# Mutations in a minibinder against a Bacteroidota prophage protein

Target, a prophage protein from Bacteroidota (possibly one domain of it): MKKPTNKPTLLPKMYCNLFGHDYEVTKRVTYHVKEYTCRHCKKELTTNSNGKLIELTPKFKEINAILERIHTSRNARLKKKTLASSIY

Starting binder: SLDEEILILQEPIPPSEIKLVGMRIILRTRNMIEMSGGDSEAMRLLRRLEIVFKNGAKSSRERRRISREGIILIRRIRRALN

Backbone model:
């Protein structure tokens, strides 16, 4: 069944029931862990393991925020180290 | 693979956060074991990993111990899944 080419004429949840969800990446938490939101009904998912997706619960949002901070801090240190090496 | 989990545990994680980070690591590790056929040795090691994170950490020293033990167990689990 082909998706409509423009906007749905139905409520977002009913649209997704008829045509399936249309997820987009809304946050890259780490290289492996991402968050997704359905473009229509705004249902949220996150990476579990091996590419499997699970519901992005408030608890997983809290955990993902911690992982993102750790990941960002690591990348900032590695970028600073690389820049220092380039100067010398 | 479980390489990202090891990299996470190698970072300085505040003691108050290690339990939540551990919960995510345990969930991913369990799913990896189950997808590989539920190896009994890997599941035994997973139970030990759960114990390592069970009570969290009250100090930076305790957190570093938890991270070190966690990394050792994750590496053993990877080997058991080979």
């Amino acid at each position: 069944m082909k998706k409509p080419t423009n906007k749905p004429t139905l409520l977002p949840k009913m649209y997704c029931n008829l045509f399936g969800h249309d997820y987009e990446v809304t946050k890259r938490v780490t290289y492996h862990v991402k968050e997704y939101t359905c473009r229509h009904c705004k249902k949220e998912l996150t990476t579990n393991s091996n590419g499997k997706l699970i519901e992005l619960t408030p608890k997983f949002k809290e955990i993902n925020a911690i992982l993102e901070r750790i990941h960002t801090s690591r990348n900032a240190r590695l970028k600073k180290k690389t820049l220092a090496s380039s100067i010398y | 693979s479980l390489d990202e989990e090891i990299l996470i545990l190698q970072e300085p994680i505040p003691p108050s956060e290690i339990k939540l980070v551990g919960m995510r690591i345990i969930l991913r590790t369990r799913n990896m074991i189950e997808m590989s056929g539920g190896d009994s040795e890997a599941m035994r090691l997973l139970r030990r990993l759960e114990i390592v994170f069970k009570n969290g950490a009250k100090s930076s020293r305790e957190r570093r111990r938890i991270s070190r033990e966690g990394i050792i167990l994750i590496r053993r689990i990877r080997r058991a899944l080979n």

All structures and outcomes below were computed rather than measured, and real binding may differ.

Trial 1. The mutation p.Leu20Pro replaced a leucine in binder helix 2 that lay against target Lys59, Glu62, Ile63 and Ile66. So edited, the binder was predicted to bind less strongly than the starting design, which remained the reference. It could not be placed confidently on the target. Proline probably cost hydrophobic contact and disturbed the helix.

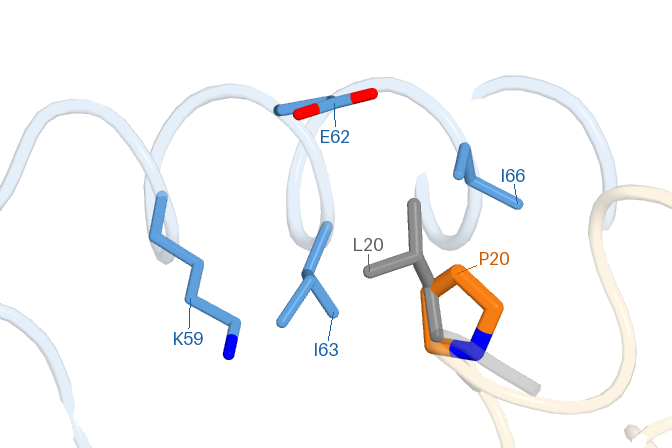
The site of p.Leu20Pro, with the old side chain gray, the new one orange, and target Lys59, Glu62, Ile63 and Ile66 blue. Each close-up shows one of several predicted models, with close polar atoms joined by dashes; the discussion ignores those that don't recur across predictions.

Trial 2. Before p.Glu11Pro/p.Arg28Ile, binder Glu11, in a loop, touched target Ile70 and formed salt bridges with Arg74 and Arg77. Binder Arg28, in helix 2, hydrogen-bonded to target His32 and touched Ser49. The pair seemed to leave predicted affinity lower. No reliable binding arrangement emerged; lost polar contacts at either site could have been responsible.

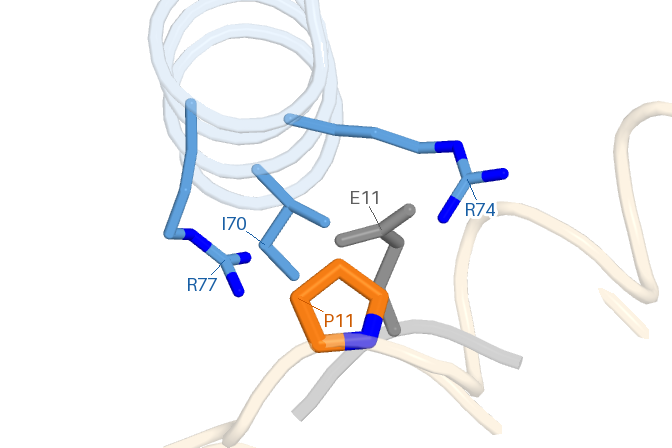
The site of p.Glu11Pro, with target Ile70, Arg74 and Arg77.

Trial 3. In binder helix 2, p.Leu27Asn/p.Met35Ser replaced a leucine resting on target Asn48 and Phe60 and a methionine touching target Asn50. Incorporating both was predicted to reduce affinity greatly. The binder's placement became uncertain, perhaps because the shorter, polar side chains offered less packing and supported the helix less well.

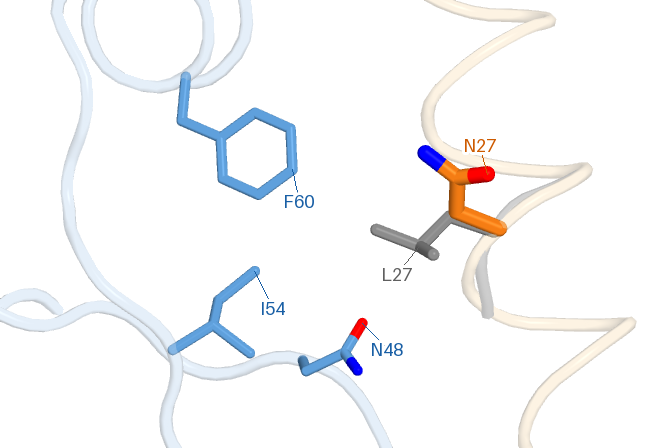
The p.Leu27Asn site laid onto the reference pose, with target Asn48, Ile54 and Phe60.

Trial 4. The mutations p.Ile13Leu/p.Glu17His changed a loop isoleucine touching target Ile70 and a helix 2 glutamate that touched target Ile66 and paired with Arg69. The modelled complex was likely far looser than with the reference. Its geometry was too uncertain to assign contacts. Losing the negative charge beside target Arg69 was a plausible cause, though the mutations were not separated.

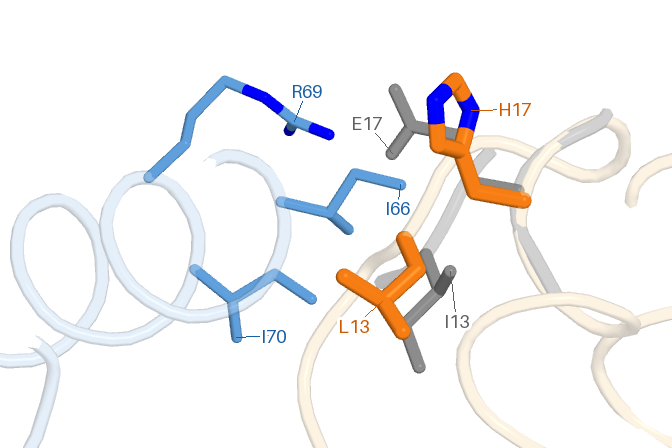
The p.Ile13Leu/p.Glu17His variant laid onto the reference pose, with target Ile66, Arg69 and Ile70.

Trial 5. In helix 2, p.Arg24His replaced an arginine that hydrogen-bonded to the backbone of target Thr47 and lay against Ile63 and Leu67. Given this mutation, the model expected improved binding, and the variant became the reference. Binder His24 kept both hydrophobic contacts without the hydrogen bond, while binder Ile8 lost contact with target Leu67. A compact, mostly neutral ring may have suited this nonpolar patch better than a long, charged side chain.

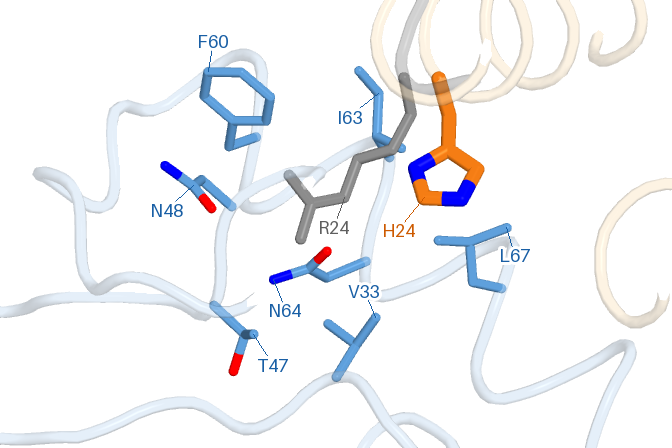
The site of p.Arg24His, with target Thr47, Ile63, Leu67 and neighbours.

Trial 6. Further along helix 2, p.Asn31Gln lengthened a side chain touching target Ser49 and Asn50. The edited binder was predicted to bind about as strongly, and the mutation was not kept. The glutamine touched target Asn48 and hydrogen-bonded to Ser49, including its backbone. These bonds may merely have replaced bonds to water.

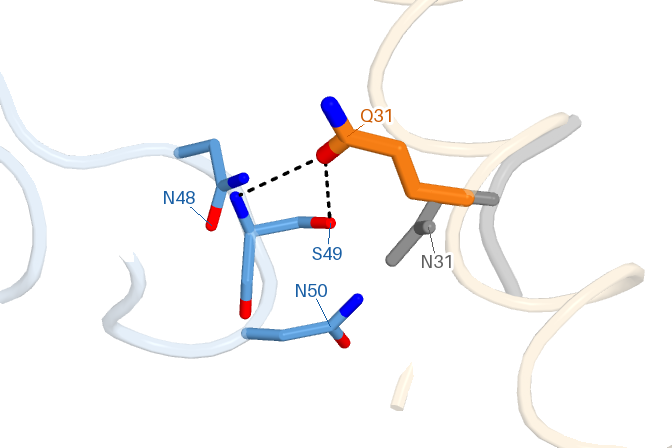
The site of p.Asn31Gln, with target Asn48, Ser49 and Asn50.

Trial 7. The mutation p.Arg28Trp replaced an arginine that now touched only target Ser49. It appeared to leave predicted affinity higher and was carried forward. The tryptophan lay against target His32, Val33, Asn48 and Ser49, suggesting that its broad ring covered this surface better than the flexible arginine had.

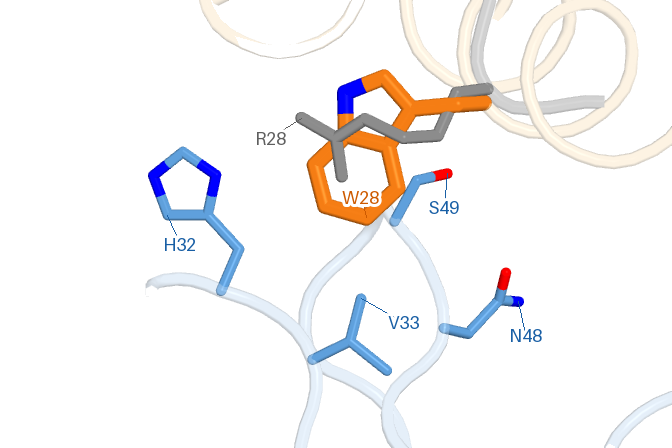
The site of p.Arg28Trp, with target His32, Val33, Asn48 and Ser49.

Trial 8. With p.Glu11Phe/p.Met23Leu, the binder exchanged the glutamate that touched target Ile70 and paired with Arg74 and Arg77, and a helix 2 methionine touching target Lys59 and Ile63. Incorporating both was expected to reduce affinity sharply. The phenylalanine met target Ile70 and Ser73, the leucine kept only target Ile63, and binder Ile13 lost target Ile70. Aromatic packing probably failed to make up for the salt bridges, although either mutation could have contributed.

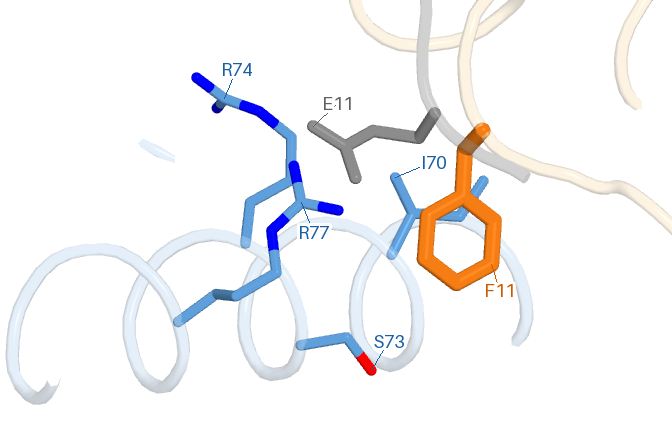
The site of p.Glu11Phe, with target Ile70, Ser73, Arg74 and Arg77.

Trial 9. The mutations p.Leu7Glu/p.Arg63Ala replaced a helix 1 leucine touching target Arg74 and a helix 4 arginine without lasting target contact. The modelled complex was likely tighter, and this variant became the reference. Binder Glu7 still touched target Arg74, to which binder Gln10 gained a hydrogen bond. Binder Glu4 gained packing against target Thr30 and a bond to the His32 backbone, while binder Ile13, His24 and Leu27 lost target Ile70, Ile63 and Phe60, respectively. A less positive binder may have suited the target's arginines, but neither mutation could be credited alone.

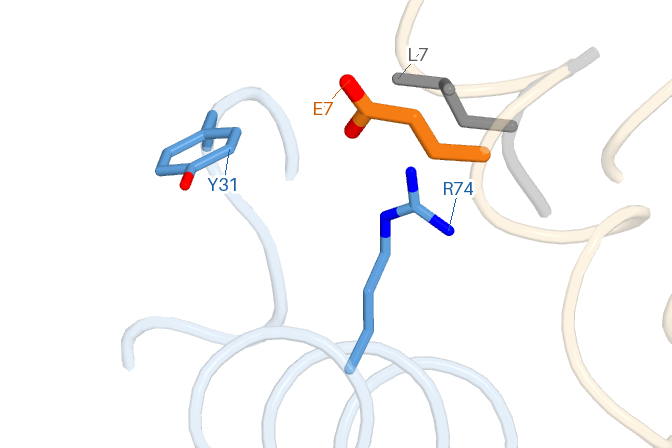
The site of p.Leu7Glu, with target Tyr31 and Arg74.

Trial 10. The reversion p.His24Arg replaced a histidine now touching only target Leu67. Given this change, the model expected greatly diminished binding. The arginine bonded to the backbone of target Thr47 and touched Phe60, Ile63 and Leu67. Binder Ile13 regained target Ile70, while binder Trp28 lost a contact with target Thr47. The added contacts did not explain the result; burying a charge or displacing the tryptophan may have been costly.

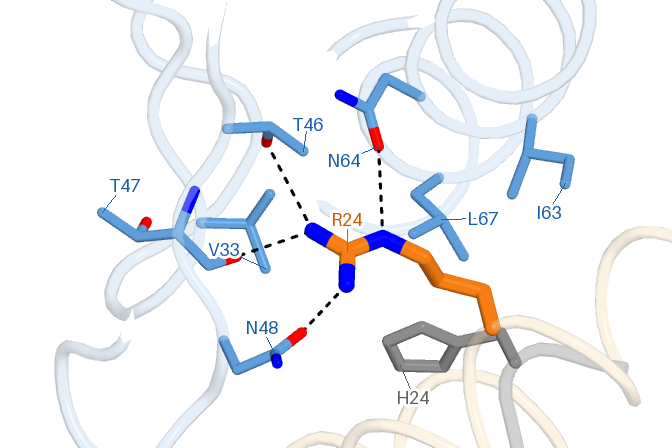
The site of p.His24Arg, with target Thr47, Ile63, Leu67 and neighbours.

Trial 11. Before p.Glu4Thr/p.Glu11Val, binder Glu4, in helix 1, hydrogen-bonded to target Thr30 and His32 and to the backbone of Tyr31 and His32. Binder Glu11 paired with target Arg74 and Arg77. So edited, the binder was predicted to bind far less strongly. The model found no dependable placement, possibly because two polar anchors were removed together.

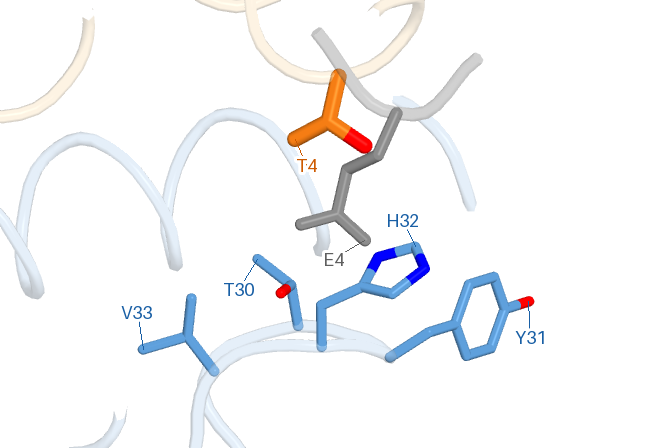
The site of p.Glu4Thr, with target Thr30, Tyr31, His32 and Val33.

Trial 12. The mutations p.Glu4Tyr/p.Leu20Trp replaced the glutamate bonded to the target's Thr30–His32 loop and the leucine set among target Lys59, Glu62, Ile63 and Ile66. They seemed to leave predicted affinity much lower. New contacts could not be assigned reliably. Bulky rings may have fitted poorly at either site.

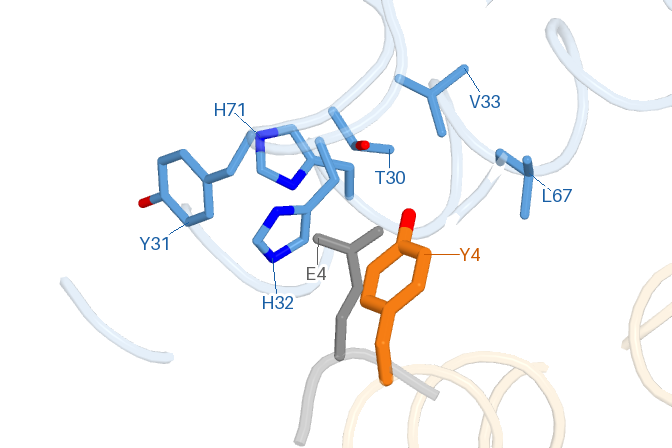
The site of p.Glu4Tyr, with target Thr30 to Val33, Leu67 and His71.

Trial 13. In p.Glu4Ile/p.Glu17Asp, the same loop-binding glutamate changed along with the one contacting target Ile66 and Arg69. Incorporating the pair was predicted to cut affinity steeply. The binder's position was unresolved, perhaps because an isoleucine side chain cannot hydrogen-bond to the target loop.

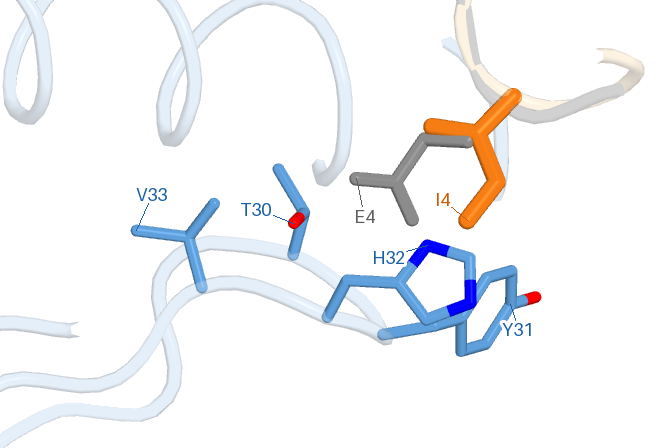
The p.Glu4Ile site laid onto the reference pose, with target Thr30 to Val33.

Trial 14. On its own, p.Glu17Asp shortened the acid that touched target Ile66 and paired with Arg69. The modelled complex was likely about as tight as with the reference, which was retained. The aspartate kept both contacts, and binder Ile13 regained target Ile70. Either acid apparently served here, pointing to p.Glu4Ile as the main liability in trial 13.

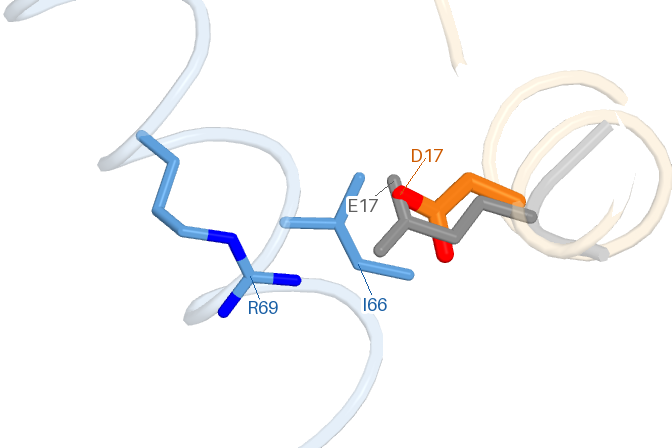
The site of p.Glu17Asp, with target Ile66 and Arg69.

Trial 15. The single mutation p.Glu4Met replaced the glutamate hydrogen-bonded to target Thr30, Tyr31 and His32. Given methionine, the model expected diminished binding. The new side chain touched the same residues without hydrogen bonds, suggesting that packing alone was a poor substitute for the carboxylate.

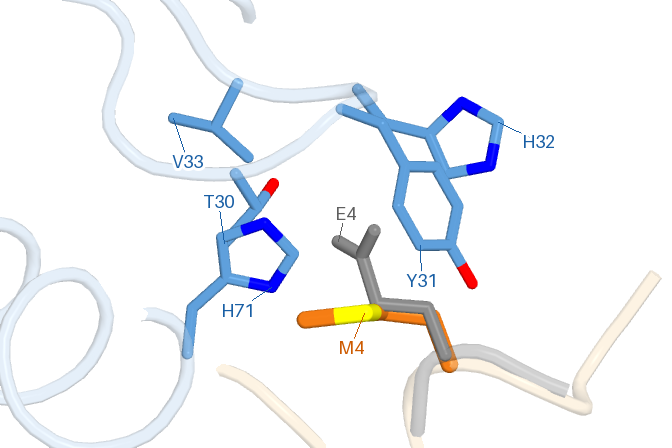
The site of p.Glu4Met, with target Thr30 to Val33 and His71.

Trial 16. The mutations p.Glu4Asp/p.Glu17Asp shortened the acids engaging the target's Thr30–His32 loop and Arg69. The edited binder was predicted to bind less strongly. Binder Asp17 kept its contacts, but binder Asp4 reached only target His32, and binder Gln10 lost its bond to target Arg74. Since p.Glu17Asp alone had changed little, insufficient reach at position 4 was the likely cause.

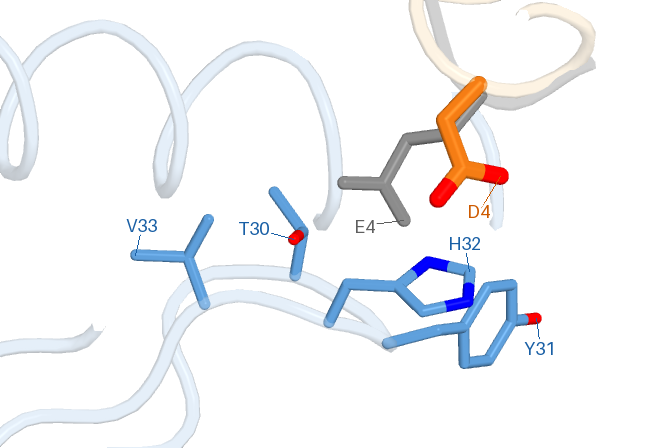
The site of p.Glu4Asp, with target Thr30, Tyr31, His32 and Val33.

The best design came from trial 9 and carried p.Leu7Glu/p.Arg24His/p.Arg28Trp/p.Arg63Ala. It had a confidently modelled interface and was predicted to bind far better than the starting binder.

Final binder: SLDEEIEILQEPIPPSEIKLVGMHIILWTRNMIEMSGGDSEAMRLLRRLEIVFKNGAKSSREARRISREGIILIRRIRRALN

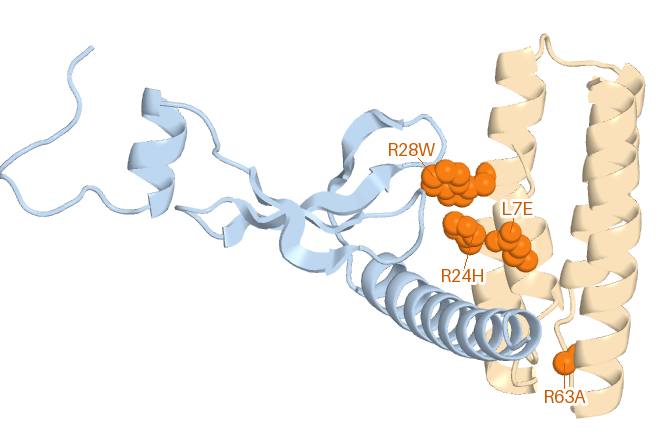
The whole final complex, with the target pale blue, the binder pale orange and the side chains that differ from the start as orange spheres.

The predictions favored a binder with acidic anchors around a hydrophobic centre. At binder position 4, glutamate appeared to supply both the reach and the hydrogen bonds for the target's Thr30–His32 loop. Binder Glu11 paired with target Arg74 and Arg77, although it was never mutated alone, and either acid at binder position 17 paired with target Arg69. Binder Glu7 and Ala63 were favored as a pair.

Along binder helix 2, the model preferred Leu20 against the target's Lys59–Ile66 stretch, His24 against target Leu67, and Trp28 across target His32, Val33 and Thr47–Ser49. Position 31 accepted asparagine or glutamine. The predictions argued against arginine at binder position 24, proline at 20, and shorter or nonpolar side chains at 4. Paired mutations also cautioned against removing the acids at 11 and 17, enlarging 20, or making 27 and 35 small and polar.